The target is a CBS domain protein from Heliobacteriaceae.

Target sequence: MIVRDKMVTPVITTGIFTPIRDALRMMTEKNIRRLPVIDDKERLVGIVAFHDIDKAMRSPGVIPLTPVEWVMTKNPVYVEATMPLADSVRMMRRYKVSCLPVVAGEKVVGILSVSDILQLCADLLEAGQ

Starting binder: HLTELEKAVRLIYRIMRKVMELDIDDSEELWELWLKEMAKEDPELAEIIKKNEPQFKKHFFNMLEFKRKKNQ

Every structure, gain, loss and neutral effect described here was computed rather than measured.

## Mutant 1: R17V, F66Y

R17V and F66Y in the binder were expected to lower affinity sharply. R17, on helix 1, had formed a salt bridge with target E69, while F66, on helix 3, had nestled among target A56, S59, V62, W70 and V71. The mutant could not be placed reliably, so I can only suspect the lost charge or a hydroxyl forced into a largely nonpolar site. The starting binder remained the working design.

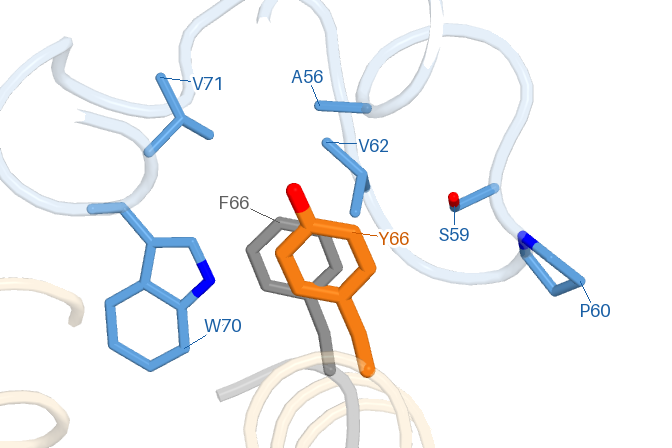
F66Y, with the old side chain gray, the new one orange, and target A56, S59, P60, V62, W70 and V71 blue. Throughout, dashed lines are the polar contacts of just the one model drawn; the text counts only contacts that most of the models share.

## Mutant 2: L5E, N62D, K67R

For the L5E, N62D, K67R variant, predicted binding was stronger than the working design's. Binder positions 5 and 62 still rested against target L65 and P60, respectively. R67 kept the lysine's contacts with target W70 and added a salt bridge and a backbone hydrogen bond to target E69, despite lying near the positive target K74. The arginine's reach is a plausible explanation, though it was not tested alone. All three mutations were carried forward.

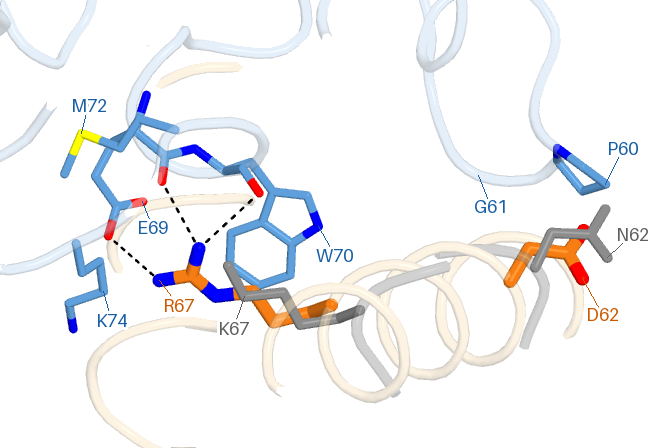
K67R and N62D with target P60, G61, E69, W70, M72 and K74.

## Mutant 3: V9I, F66I, R67Q

With V9I, F66I and R67Q in place, the binder was predicted to fall far short of the working design. V9 had touched target L65, F66 had filled the site around target V62, and R67 had paired with target E69. No dependable complex emerged, but giving up both an aromatic ring and a charge may have been too much.

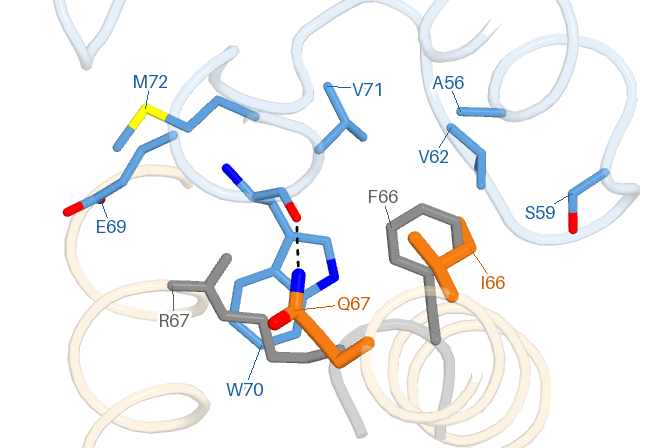
F66I and R67Q with target A56, S59, V62, E69, W70 and V71.

## Mutant 4: R17H, F66W, R67F

My read on the prediction for R17H, F66W and R67F: probably a large loss in affinity. Binder R17 only grazed the target in the working design, so I would look first at the other two. Tryptophan may have crowded the site F66 occupied, and phenylalanine could not replace R67's salt bridge to target E69. There was no trustworthy structure to check this against.

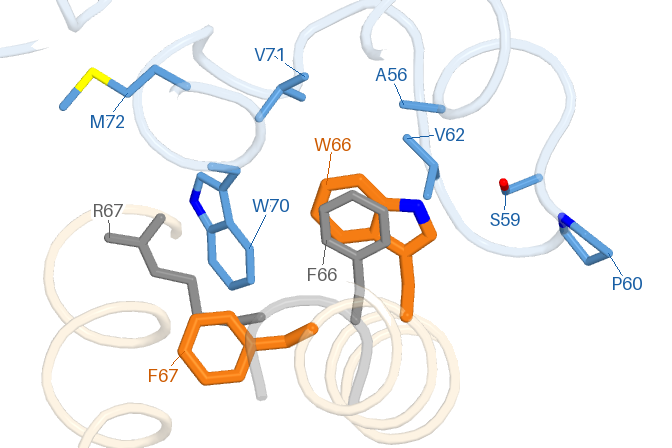
F66W and R67F with target A56, S59, V62, W70, V71 and M72.

## Mutant 5: Y13F, R17K

In the modelled complex, the Y13F, R17K variant bound less favorably than the working design. F13 kept the ring's contacts with target T66, P67 and W70 but lost the hydrogen bonds to target T66 and the G61 backbone. K17 formed a salt bridge with target E69, while binder R67 lost both its links to that residue. Either loss could have mattered.

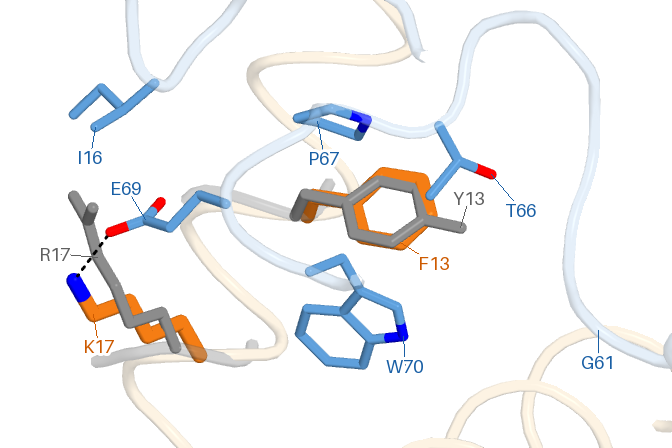
Y13F and R17K with target G61, T66, P67, E69 and W70.

## Mutant 6: R17K, H59F

Think of R17K with H59F as roughly neutral for predicted binding. K17 again paired with target E69, and F59 lay against target G61 as the histidine had. Binder M63 gained contact with target V62 and W70, but binder F66 drew away from target W70 and V71, and binder Y13 lost its hydrogen bond to target G61. These shifts may have cancelled out, and neither mutation was kept.

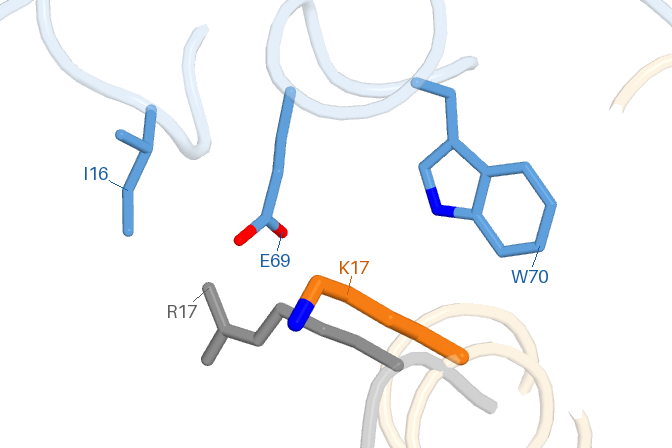
R17K with target I16, E69 and W70.

## Mutant 7: K7R, S27L

K7R and S27L were expected to lower affinity for the target. Neither position, on binder helices 1 and 2 respectively, made lasting contact with it before or after. The salt bridge from binder R67 to target E69 disappeared, but the contacts do not explain how these mutations would cause that.

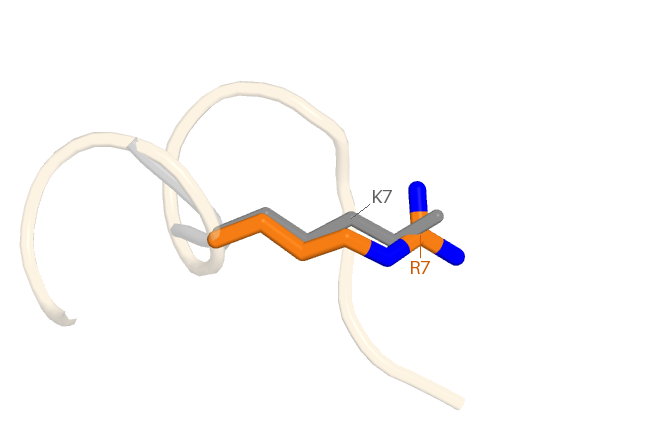
K7R, with no target residue near enough to draw.

## Mutant 8: D62I, F66M

For the D62I, F66M variant, computed binding was much weaker than the working design's. D62 had leaned on target P60, next to the site holding binder F66. Flexible methionine may be a poor substitute for a flat ring, but the binder's placement was uncertain and the isoleucine could share the blame.

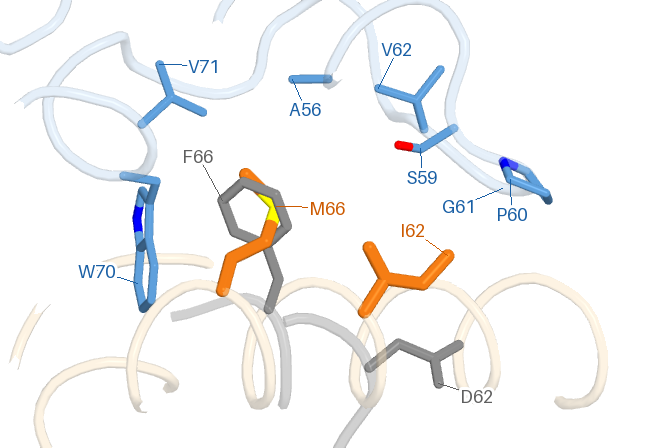
F66M and D62I with target A56, S59, P60, V62, W70 and V71.

## Mutant 9: V9Y, H59F

With V9Y and H59F in place, the binder was predicted to outbind the working design. Valine had reached only target L65, whereas tyrosine covered I63 as well, and F59 stayed against target G61. Binder Y13 gained contact with target L65 but lost its hydrogen bond to G61, and binder F66 slipped off target W70 and V71. Since H59F had been neutral alongside R17K, I lean toward the tyrosine as the cause, without proof. Both mutations joined the working design.

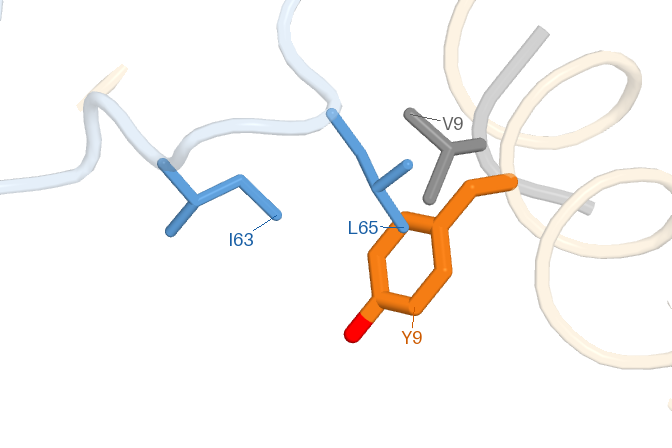
V9Y with target I63 and L65.

## Mutant 10: E5L, Y9V, W34F

I read the calculation for E5L, Y9V and W34F as a probable large loss in affinity. L5 no longer held target L65, and V9 gave up target I63. Binder position 34, on helix 2, stayed out of the interface. Thinner coverage of those two nonpolar target residues fits the result, although removing the tryptophan might also have unsettled the binder's fold.

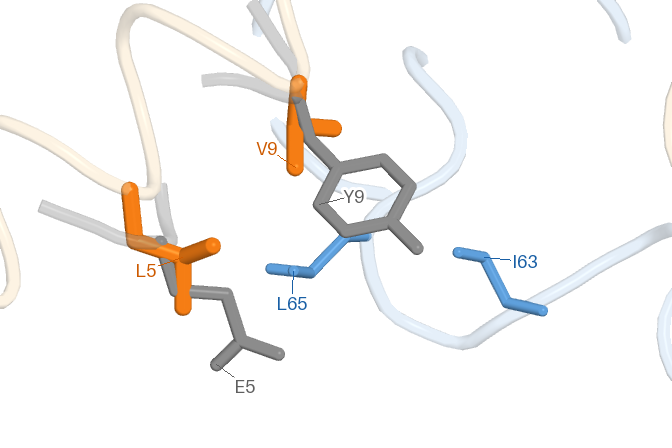
Y9V and E5L with target I63 and L65.

## Mutant 11: M63Y, K70L

In simulations, the M63Y, K70L variant bound far less favorably than the working design. M63 had fitted against target G61, V62 and W70, and K70 had hydrogen-bonded to the backbone of target V71 and M72. Tyrosine may be too bulky for the first role, and a leucine side chain cannot fill the second. No convincing arrangement was found for the mutant.

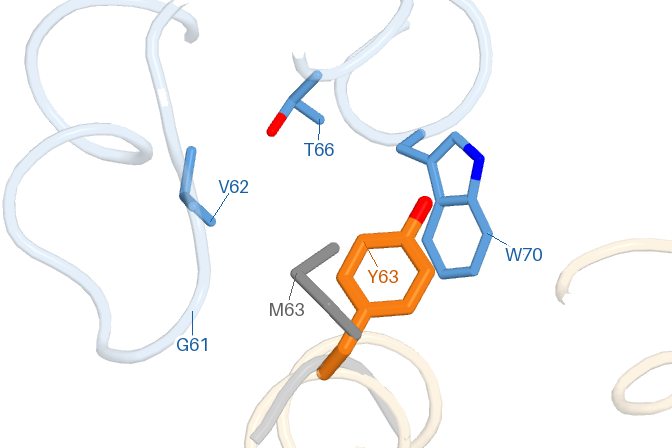
M63Y laid onto the earlier design's pose, with target G61, V62, T66 and W70.

## Mutant 12: Y13F, F66Q, R67M

Y13F, F66Q and R67M amounted to a major downgrade in predicted binding. F13 lost the hydrogen bond to target T66 and traded target L65 for I63, while M67 still touched target W70. Q66 merely brushed target S59 and P60, and binder K70 lost its packing against target W70 and V71. The vacated phenylalanine site is my main suspect.

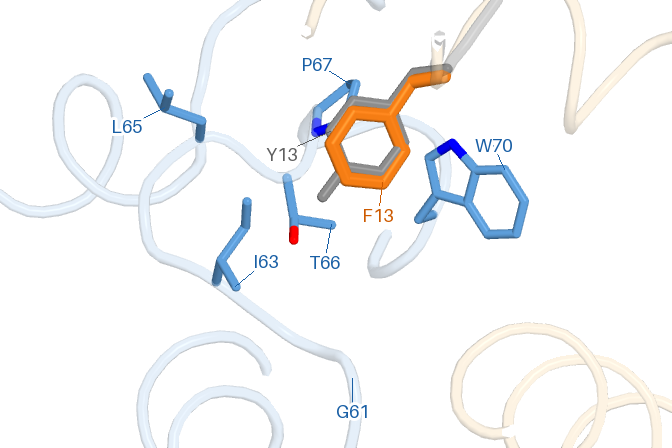
Y13F with target G61, I63, L65, T66, P67 and W70.

## Mutant 13: Y13D, F59S, F66T

Y13D, F59S and F66T were expected to lower affinity steeply. Y13 had covered target L65, T66, P67 and W70, F59 target G61, and F66 target A56, S59 and V62. Replacing three rings with small polar groups presumably removed much of the buried surface, and the binder found no well-defined position.

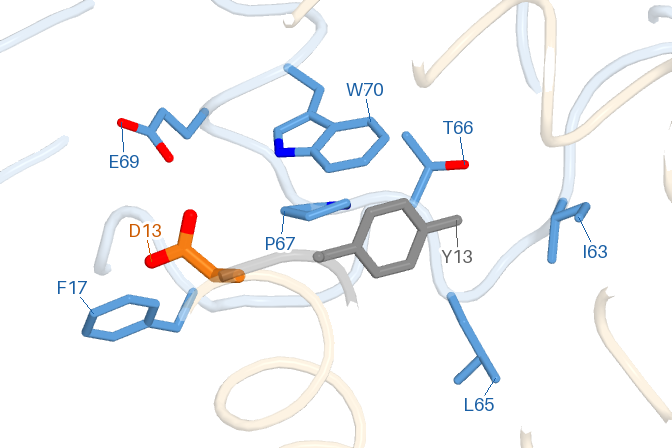
Y13D with target I63, L65, T66, P67, E69 and W70.

## Mutant 14: Y9M, R17Y, F59L

For the Y9M, R17Y, F59L variant, modelled binding was far weaker than the working design's. M9 and L59 touched the same target residues as the rings they replaced. R17, which by now had regained its salt bridge to target E69, gave way to a tyrosine offering a neutral hydrogen bond. Binder E6 also lost its salt bridge to target R21. Weaker charge pairing may have outweighed some added packing on target W70.

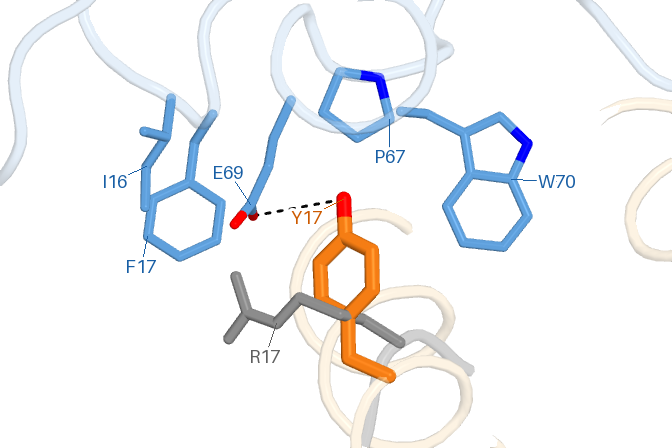
R17Y with target I16, F17, P67, E69 and W70.

## Mutant 15: E6D, M20I, D62V

With E6D, M20I and D62V in place, the binder was predicted to underperform the working design badly. E6 had paired with target R21, M20 had touched target W70, and D62 had sat against target P60 and G61. Shorter side chains at 6 and 20 might not reach, and β-branched residues suit helices poorly, but the complex was too uncertain to tell.

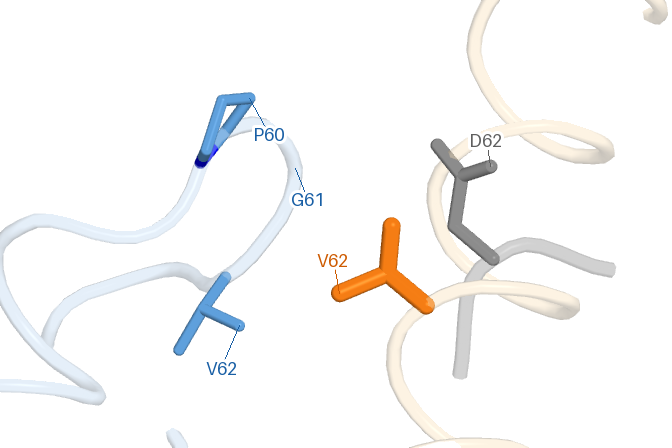
D62V with target P60, G61 and V62.

## Mutant 16: M63H, K70F

My read on M63H with K70F: probably a large loss in computed affinity. H63 kept the methionine's neighbours, though with a more polar group. F70 touched target D52 and V71 but could not make the lysine's hydrogen bonds to the target backbone. Binder R14 took over the salt bridge to target E69 from binder R17, and binder F59 left target G61. Either mutation could have been responsible.

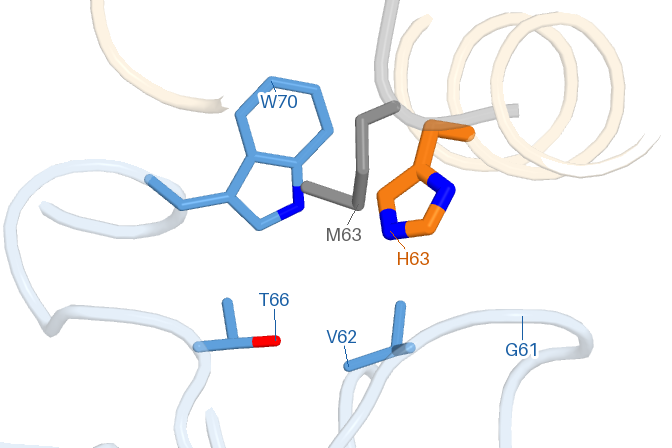
M63H with target G61, V62, T66 and W70.

## Mutant 17: R17E, D62N

In the simulated complex, the R17E, D62N variant bound much less favorably than the working design. N62 preserved the contacts with target P60 and G61. E17 abandoned target E69 and paired with target K74 instead. I suspect the new bridge could not repay the cost of putting a negative charge near E69.

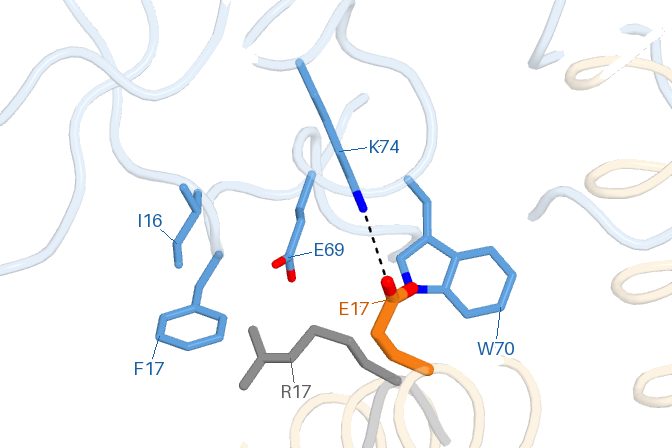
R17E with target I16, F17, E69, W70 and K74.

## Mutant 18: Y13F, D25E

Think of Y13F with D25E as an upgrade to predicted binding. F13 gave up target L65 and the hydrogen bond to target T66, but reached target I63 while staying on T66, P67 and W70. E25, in a binder loop, made no persistent contact. Binder R67 regained its salt bridge to target E69.

Unlike in mutant 5, the tyrosine had already lost its bond to target G61, so its hydroxyl may have been cheaper to remove. An indirect effect of D25E remains possible, and both mutations were kept.

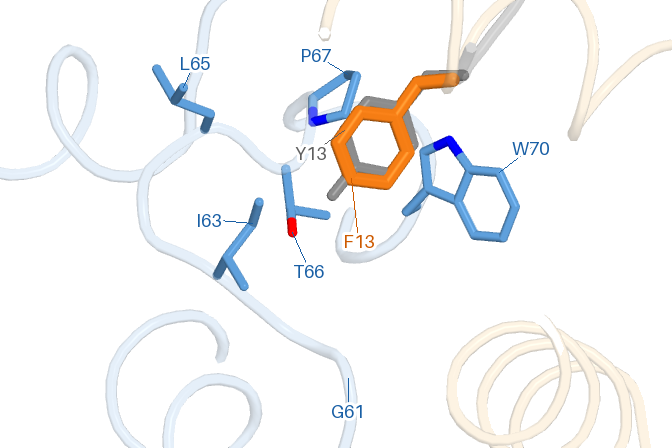
Y13F with target G61, I63, L65, T66, P67 and W70.

## Mutant 19: M16A, R17K

M16A and R17K were expected to lower affinity. A16 still touched target W70, presumably over less surface than methionine. K17 made a salt bridge to target E69 while binder R67 lost its own, as in mutant 5, and binder F13 left target I63. R17K had also appeared in a neutral mutant, so I would not blame the lysine alone. The working design stood.

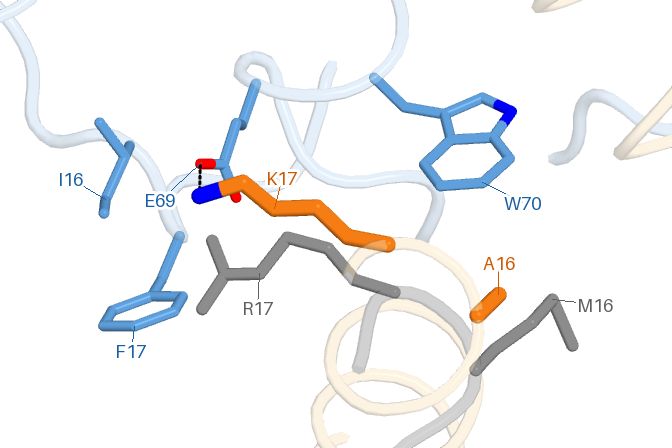
R17K and M16A with target I16, F17, E69 and W70.

## The final design

The best design was mutant 18, predicted to bind far better than the start. It carried L5E, V9Y, Y13F, D25E, H59F, N62D and K67R.

Final sequence: HLTEEEKAYRLIFRIMRKVMELDIEDSEELWELWLKEMAKEDPELAEIIKKNEPQFKKFFFDMLEFRRKKNQ

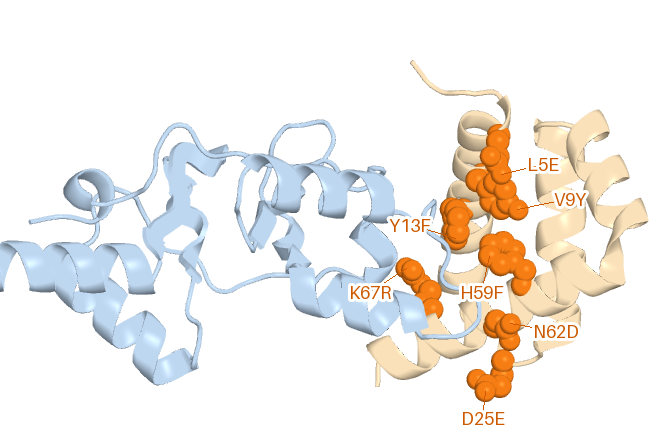
The final complex, with the target pale blue, the binder pale orange and side chains that differ from the start as orange spheres.

## What this target wants

The predictions favor a binder whose helices 1 and 3 cover the target's loop from S59 to P67 and the neighbouring W70 with large, mostly nonpolar side chains. On helix 1, that means tyrosine at 9 over target I63 and L65, an aromatic ring at 13, and methionines at 16 and 20 against target W70. The hydroxyl at 13 was dispensable in the final setting. On helix 3, it means methionine at 63 and phenylalanine at 66, with a ring at 59 against target G61. Every replacement of binder F66 fared far worse, though always alongside other mutations.

Around that core, the predictions favor arginines at binder 17 and 67 near target E69, glutamate at 6 for target R21, and lysine at 70 for the backbone of target V71 and M72. Acidic residues were accommodated at binder 5 and 62. With the caveat that no mutation was tested singly, the predictions argue against swapping interface rings for small polar residues, putting a negative charge at 17, or trading the charged side chains at 67 and 70 for neutral ones.